Client: What surface does this minibinder cover?

Consultant: A mostly helical face of a SnoaL-like domain-containing protein from Steccherinum ochraceum, mixing hydrophobic patches with charged side chains. Every structure and effect we discuss is computed by a predictive model, not measured.

Client: The target is: MSGSTDAPNTPSLQLQAFLRWADAMTVKQDPVALAASVTEDFQYQSLPKSTGLPARDKASFVEYASSLMAMMSDFKSDIHEVIETDDTITVHASGQATSITGALYANEYIIIVHVAKQADGEYKLSSMKEFVDSKGMTEFMAAETKRQQERAAQAAA

The 66-residue starting binder is: MPKYFSDPTDDEVARFRRAVRIVVASSDDDDDDDDESDELRDARAKLREMALSVGPQLIAAEFLGR

Predicted complex (target, then binder):
Amino acid sequence: MSGSTDAPNTPSLQLQAFLRWADAMTVKQDPVALAASVTEDFQYQSLPKSTGLPARDKASFVEYASSLMAMMSDFKSDIHEVIETDDTITVHASGQATSITGALYANEYIIIVHVAKQADGEYKLSSMKEFVDSKGMTEFMAAETKRQQERAAQAAA
Amino acid sequence: MPKYFSDPTDDEVARFRRAVRIVVASSDDDDDDDDESDELRDARAKLREMALSVGPQLIAAEFLGR
């Protein structure tokens, strides 16, 4: 409810752009709101690079996020720290969600975003780098894929 | 329904990605529109319909190096 940091942390216009993205992703779970929160030239990078996940433009990112929203429910996030410099925001956060097979996914992130001021004076995200615990992510996805395949086989029988 | 959690066809992937492109295109244009266009409404519904049949396999291929 209240954050551990109280009223003095009124969000900047730049931070509000990140919070709109987060709301679209985790509360609304709405690809239309998500697309509206980022610039036309938006670039996304999942990190570390050793995961081999591709850099994504806006269309590829919206595709990816839409797929995650369909596979997961009950998204929750907790912002631990925000560091703002000019038009760059660094966020330390944790997140969790429940998969369609009932499994809990939880991870911890460092998210670095750039924001761009729009003609109407509001900000949108122009880039995001999301550094995650890659072992946890990869192991969860492998196990979840197996669980989903097992359910598909049972449904077909 | 029978294709839930199965590999999608090329046509299914194409339709899913078309819906994504419509959503993206609309985001550049739709700041003050009171009503969602018929095209956007259809795209949103298509994304919802196809996400479970297409999305998980696309994600799995990338995460598992397929």

How do binder mutations S27T, L47M and E62N affect the favourability of binding?

Consultant: It is predicted to go down. In helix 1, T27 adds a hydrogen bond to target E40, and in helix 2, M47 still meets target P31. But N62 in helix 3 loses the salt bridge to target R56, which may outweigh the gain.

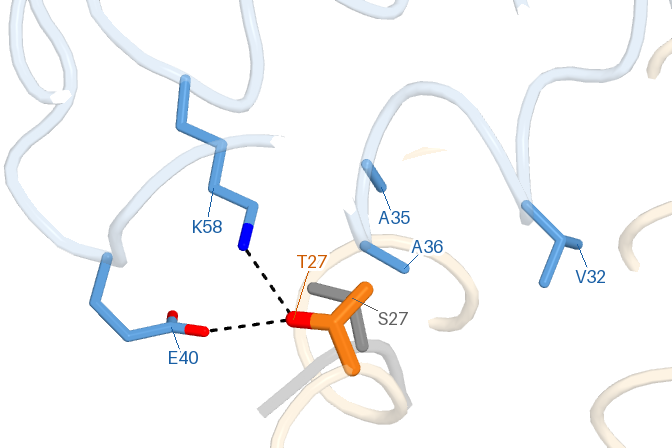
S27T near target A35, E40 and K58, with the old side chain gray, the new one orange and target residues blue. Throughout, dashed lines are the polar contacts of just the one model drawn; the text goes by what most predictions agree on, which may be fewer bonds.

Client: Are V23Y, V24W and S27A likely to reinforce the interaction?

Consultant: No, likely badly undermined, with no reliable pose. These helix 1 valines fit against target V32, K58, A59 and V62, where large rings may lack room. Alanine also cannot keep serine's hydrogen bond to target K58.

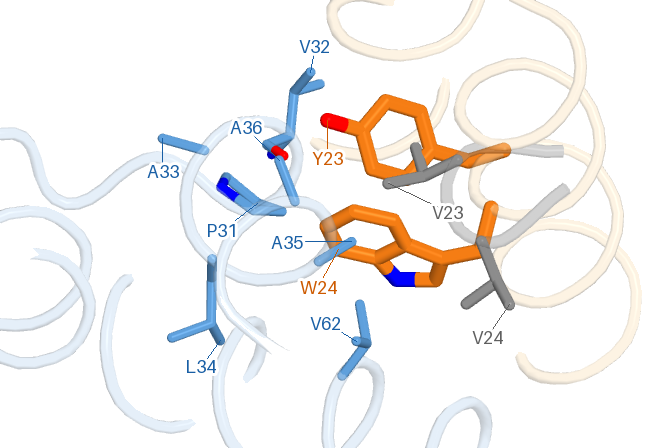
V24W and V23Y overlaid on the earlier pose, near target V32, A35 and V62.

Client: Is the I59T, R66E variant better, worse or the same?

Consultant: Predicted worse. I59 in helix 3 rests on target Y64, S67 and L68, while the smaller, polar threonine only grazes the first two, probably leaving that patch underfilled. The terminal R66 had little contact to lose.

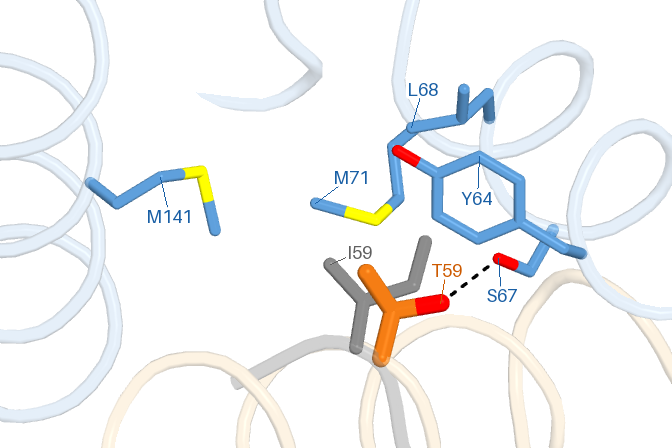
I59T beside target Y64, S67 and L68.

Client: Does the R17D, E62Y, F63L variant lose affinity?

Consultant: Yes, predicted affinity falls sharply, and the model cannot place the binder confidently. The mutations remove the charges that pair with target E63 and R56, and the ring lying on target L53, M137 and M141. Any could matter.

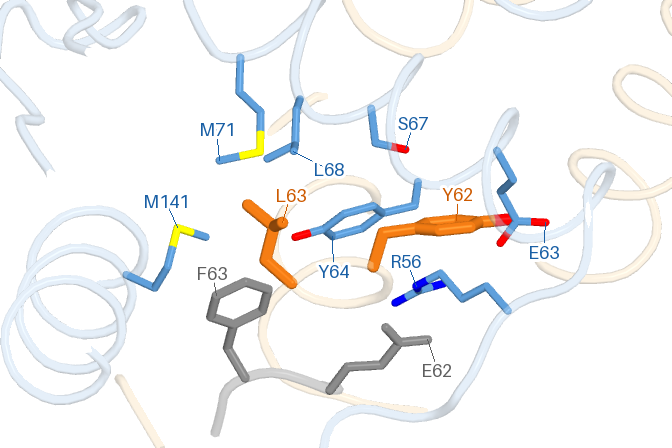
E62Y and F63L overlaid on the earlier pose, near target R56, Y64 and M141.

Client: What do A51L and R66E do to binding?

Consultant: It becomes far less favourable in the prediction. L51 in helix 2 presses on target S66 and A70, which alanine only brushed, while binder F16, V20 and L52 lose contacts. The extra bulk may shift the binder, though E66, again without steady contact, could contribute.

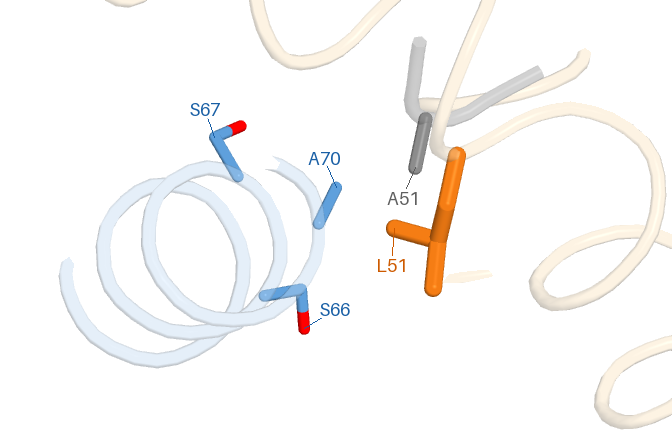
A51L beside target S66, S67 and A70.

Client: Should F16I and F63Q strengthen the interaction?

Consultant: No, they are expected to weaken it greatly, and no dependable pose emerges. F16 in helix 1 leaned on target E63, and F63 covered target L53, M137 and M141. Polar glutamine seems a poor match for that greasy patch.

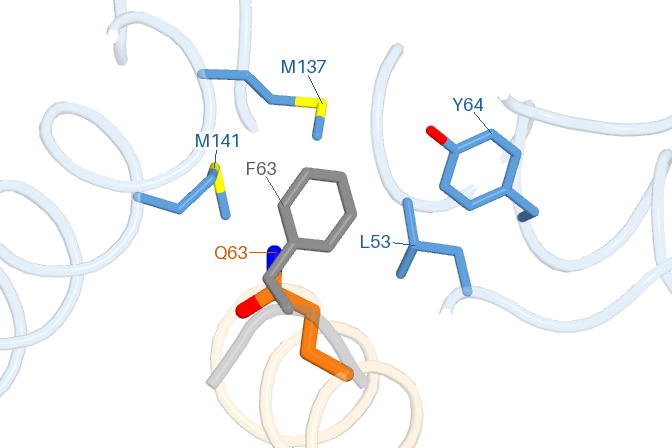
F63Q overlaid on the earlier pose, near target L53, M137 and M141.

Client: How does the D32A, I59L variant compare?

Consultant: It is predicted to bind better, and becomes the best design so far. L59 keeps isoleucine's partners and also reaches target M71, perhaps because it branches farther from the backbone. Loop position 32 makes no steady contact either way, but its contribution can't be excluded.

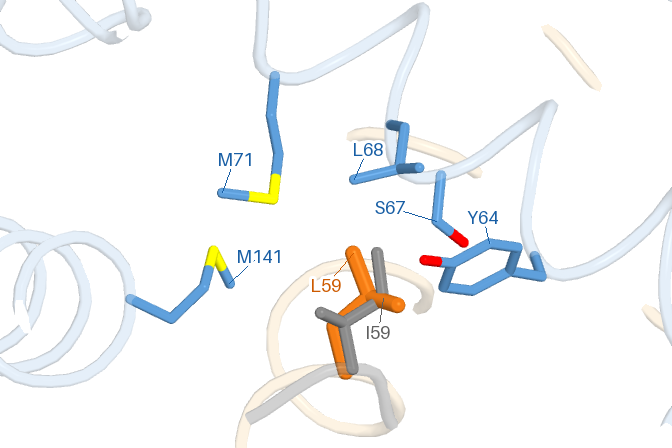
I59L among target Y64, S67, L68 and M71.

Client: Building on that, do V20Y and V23Y cost affinity?

Consultant: Yes, a large loss is predicted, with no trustworthy pose. V20 nestles against target A59, V62 and E63, and V23 against target V32. As in step 2, aromatic rings probably crowd helix 1's close fit.

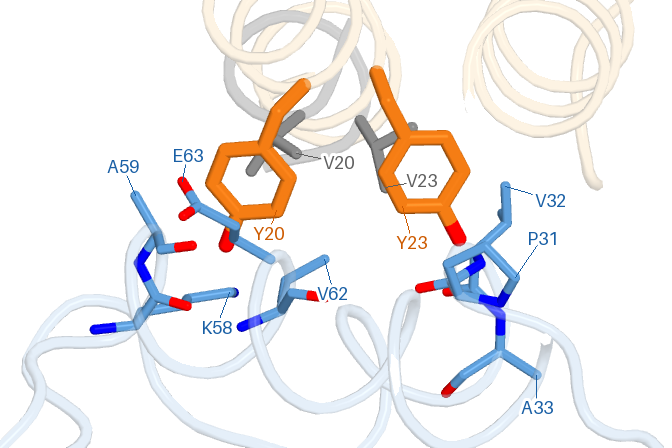
V20Y and V23Y overlaid on the earlier pose, near target V32, A59 and V62.

Client: How does binding respond to E62D, F63P and R66W?

Consultant: Its computed favourability drops. D62 preserves the salt bridge to target R56, and W66 finds no steady partner. Proline gives up F63's hold on target Y64, M137 and M141 and may distort helix 3, making it the likeliest cause.

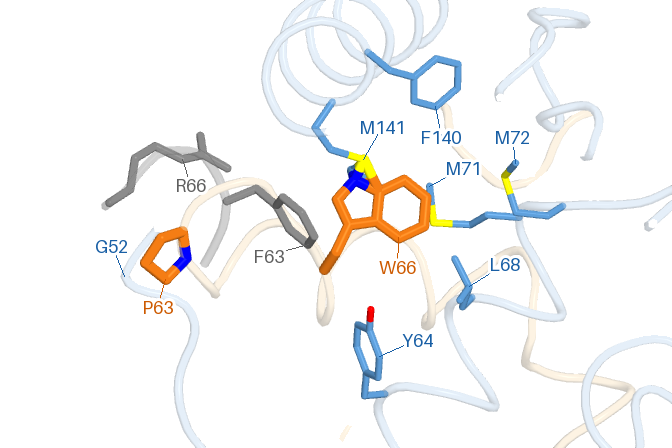
F63P and R66W near target G52, Y64 and M141.

Client: Is the interaction reinforced by L52F and P56F?

Consultant: Yes, likely reinforced, giving a new best design so far. At position 52 in helix 2, leucine met only target A70; phenylalanine adds M71, I100 and Q148. At 56 in helix 3, the ring extends from target M71 to M141, E144, T145 and Q148. Both plausibly fill spare room, although binder D28 loses its salt bridge to target K58.

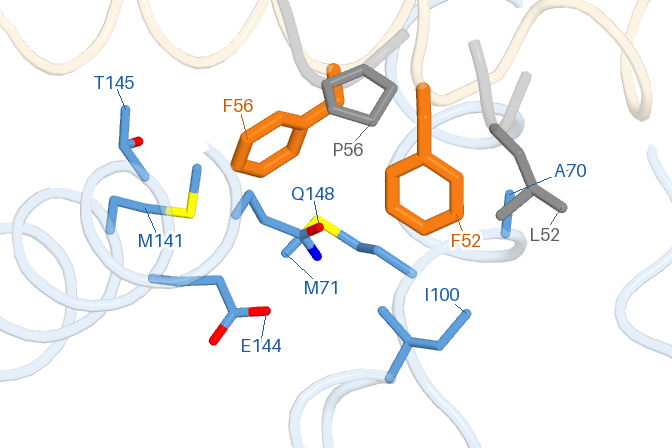
P56F and L52F among target M71, I100, M141 and Q148.

Client: Where does the R17Y, S26F variant stand against that?

Consultant: Far worse, by prediction. In helix 1, Y17 hydrogen-bonds to target E63 but cannot replace arginine's charge pairing. F26 makes no steady contact where serine skimmed target V32. I suspect the missing salt bridge.

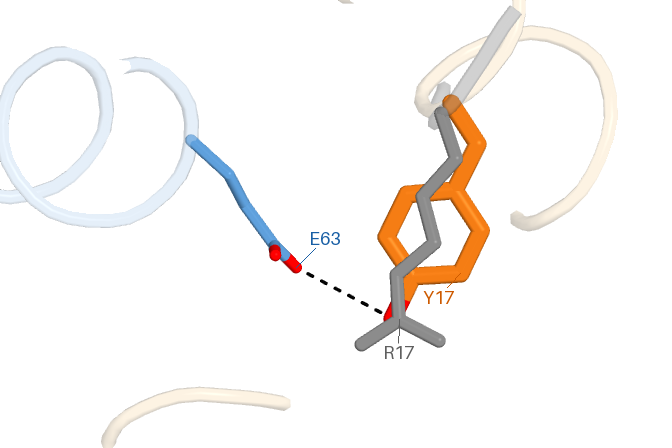
R17Y beside target E63.

Client: Is affinity lost with S26A, A51G and L64N?

Consultant: No, predicted affinity rises, so this is now the best design so far. A26 and N64 have no steady partners, though L64 in helix 3 had touched target A142. G51 lightly meets target S66, S67 and A70. Binder G55 gains a backbone hydrogen bond to target S67, and D28 regains its salt bridge. Glycine may allow a closer approach, but no mutation is isolated.

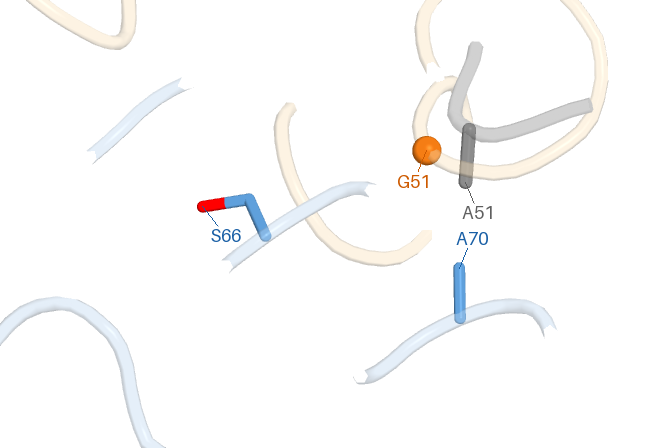
A51G beside target S66 and A70.

Client: How is favourability affected by R44K and L59A?

Consultant: It falls steeply in the model. K44 in helix 2 still touches target V32 but loses arginine's salt bridge to D30, despite keeping the charge. A59 retains target Y64 but no longer reaches L68 or M141. Either loss could be responsible.

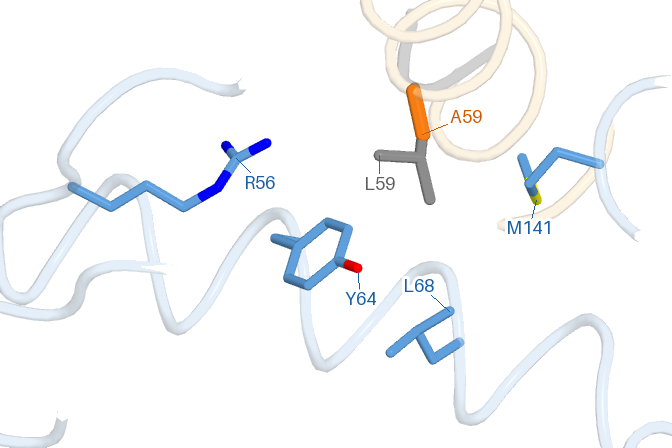
L59A near target Y64, L68 and M141.

Client: Would Y4P and F52W reinforce the interaction?

Consultant: No, likely left about as is, so neither is carried forward. W52 keeps target I100 and Q148 and adds a hydrogen bond to the latter. In the N-terminal loop, proline gives up most of tyrosine's contact with target A152 and A156. The effects may cancel, or both be small.

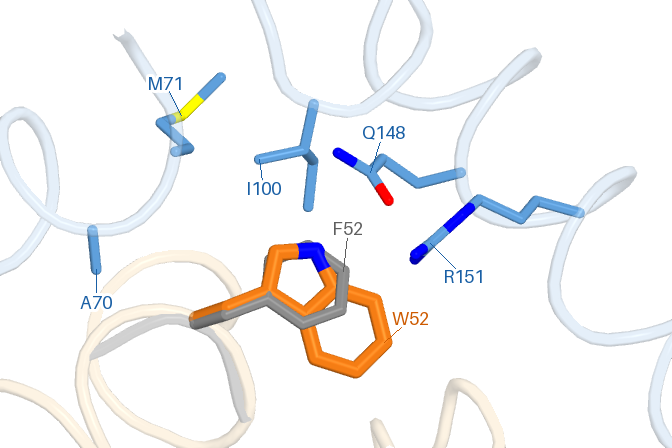
F52W near target I100 and Q148.

Client: Is the F16L, R17E variant better, worse or the same?

Consultant: Predicted to be much worse. L16 still rests on target E63, but E17 puts a negative charge where arginine formed a salt bridge with it. Repulsion is a reasonable inference, consistent with steps 4 and 11.

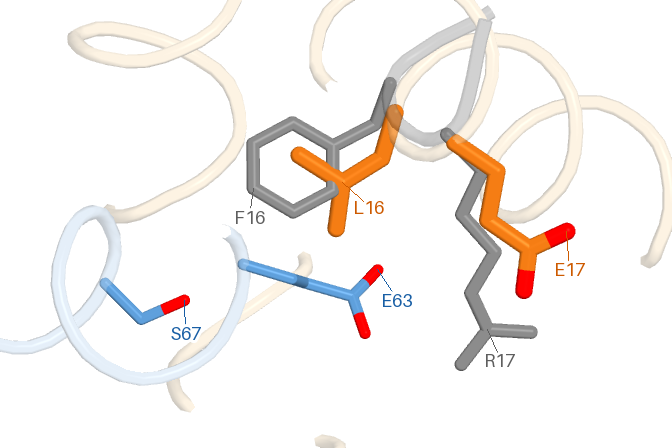
F16L and R17E near target E63 and S67.

Client: Does the Y4F, V23L, F63M variant lose affinity?

Consultant: Yes, the expected loss is large. F4 leaves target A152 and A156, L23 adds target P31, and M63 keeps phenylalanine's partners. Hydrogen bonds from binder S27 and G55 disappear, suggesting a shifted fit, but the contacts don't single out a cause.

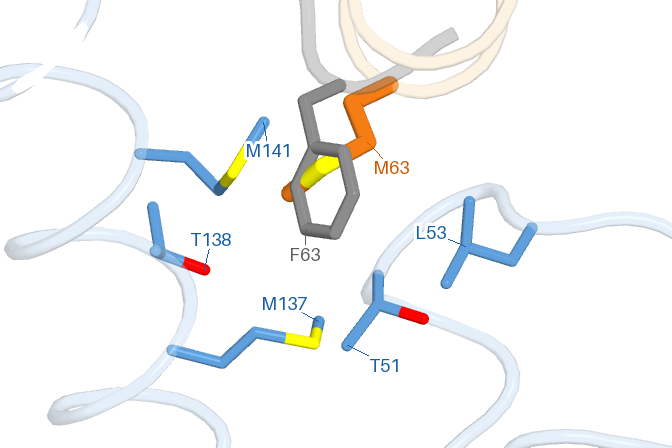
F63M beside target L53, M137 and M141.

Client: Which design is best overall?

Consultant: The one from step 12, predicted to bind far better than the start, with a confidently modelled interface. It carries S26A, D32A, A51G, L52F, P56F, I59L and L64N.

Its sequence is: MPKYFSDPTDDEVARFRRAVRIVVAASDDDDADDDESDELRDARAKLREMGFSVGFQLLAAEFNGR

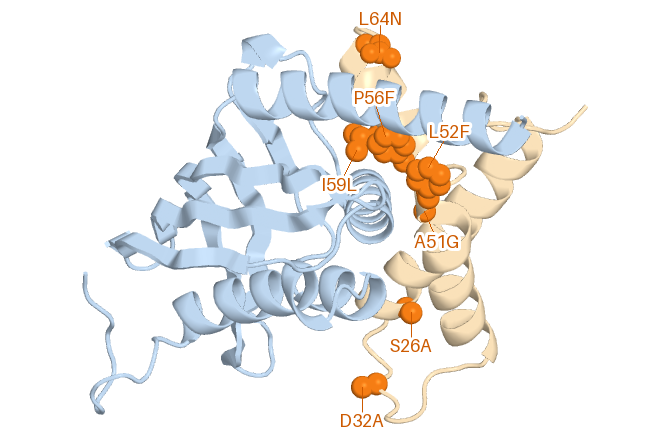
The final complex, with the target pale blue, the binder pale orange and side chains differing from the start as orange spheres.

Client: What does this target want from a binder?

Consultant: The predictions favor a hydrophobic core on the binder: an aromatic at 52 against target I100 and Q148, F56 on M71 and M141, L59 on Y64 and L68, and F63 on L53, M137 and M141. They favor compact valines at binder 20, 23 and 24, and very little bulk at 51. Around these, binder R17, D28, R44 and E62 pair with target E63, K58, D30 and R56 respectively, while S27 hydrogen-bonds to target K58.

They disfavor large rings in place of those valines, small or polar residues at 59, replacing F63, and removing or reversing the paired charges, especially at 17. Since every step combines mutations, these position-by-position preferences remain inferences.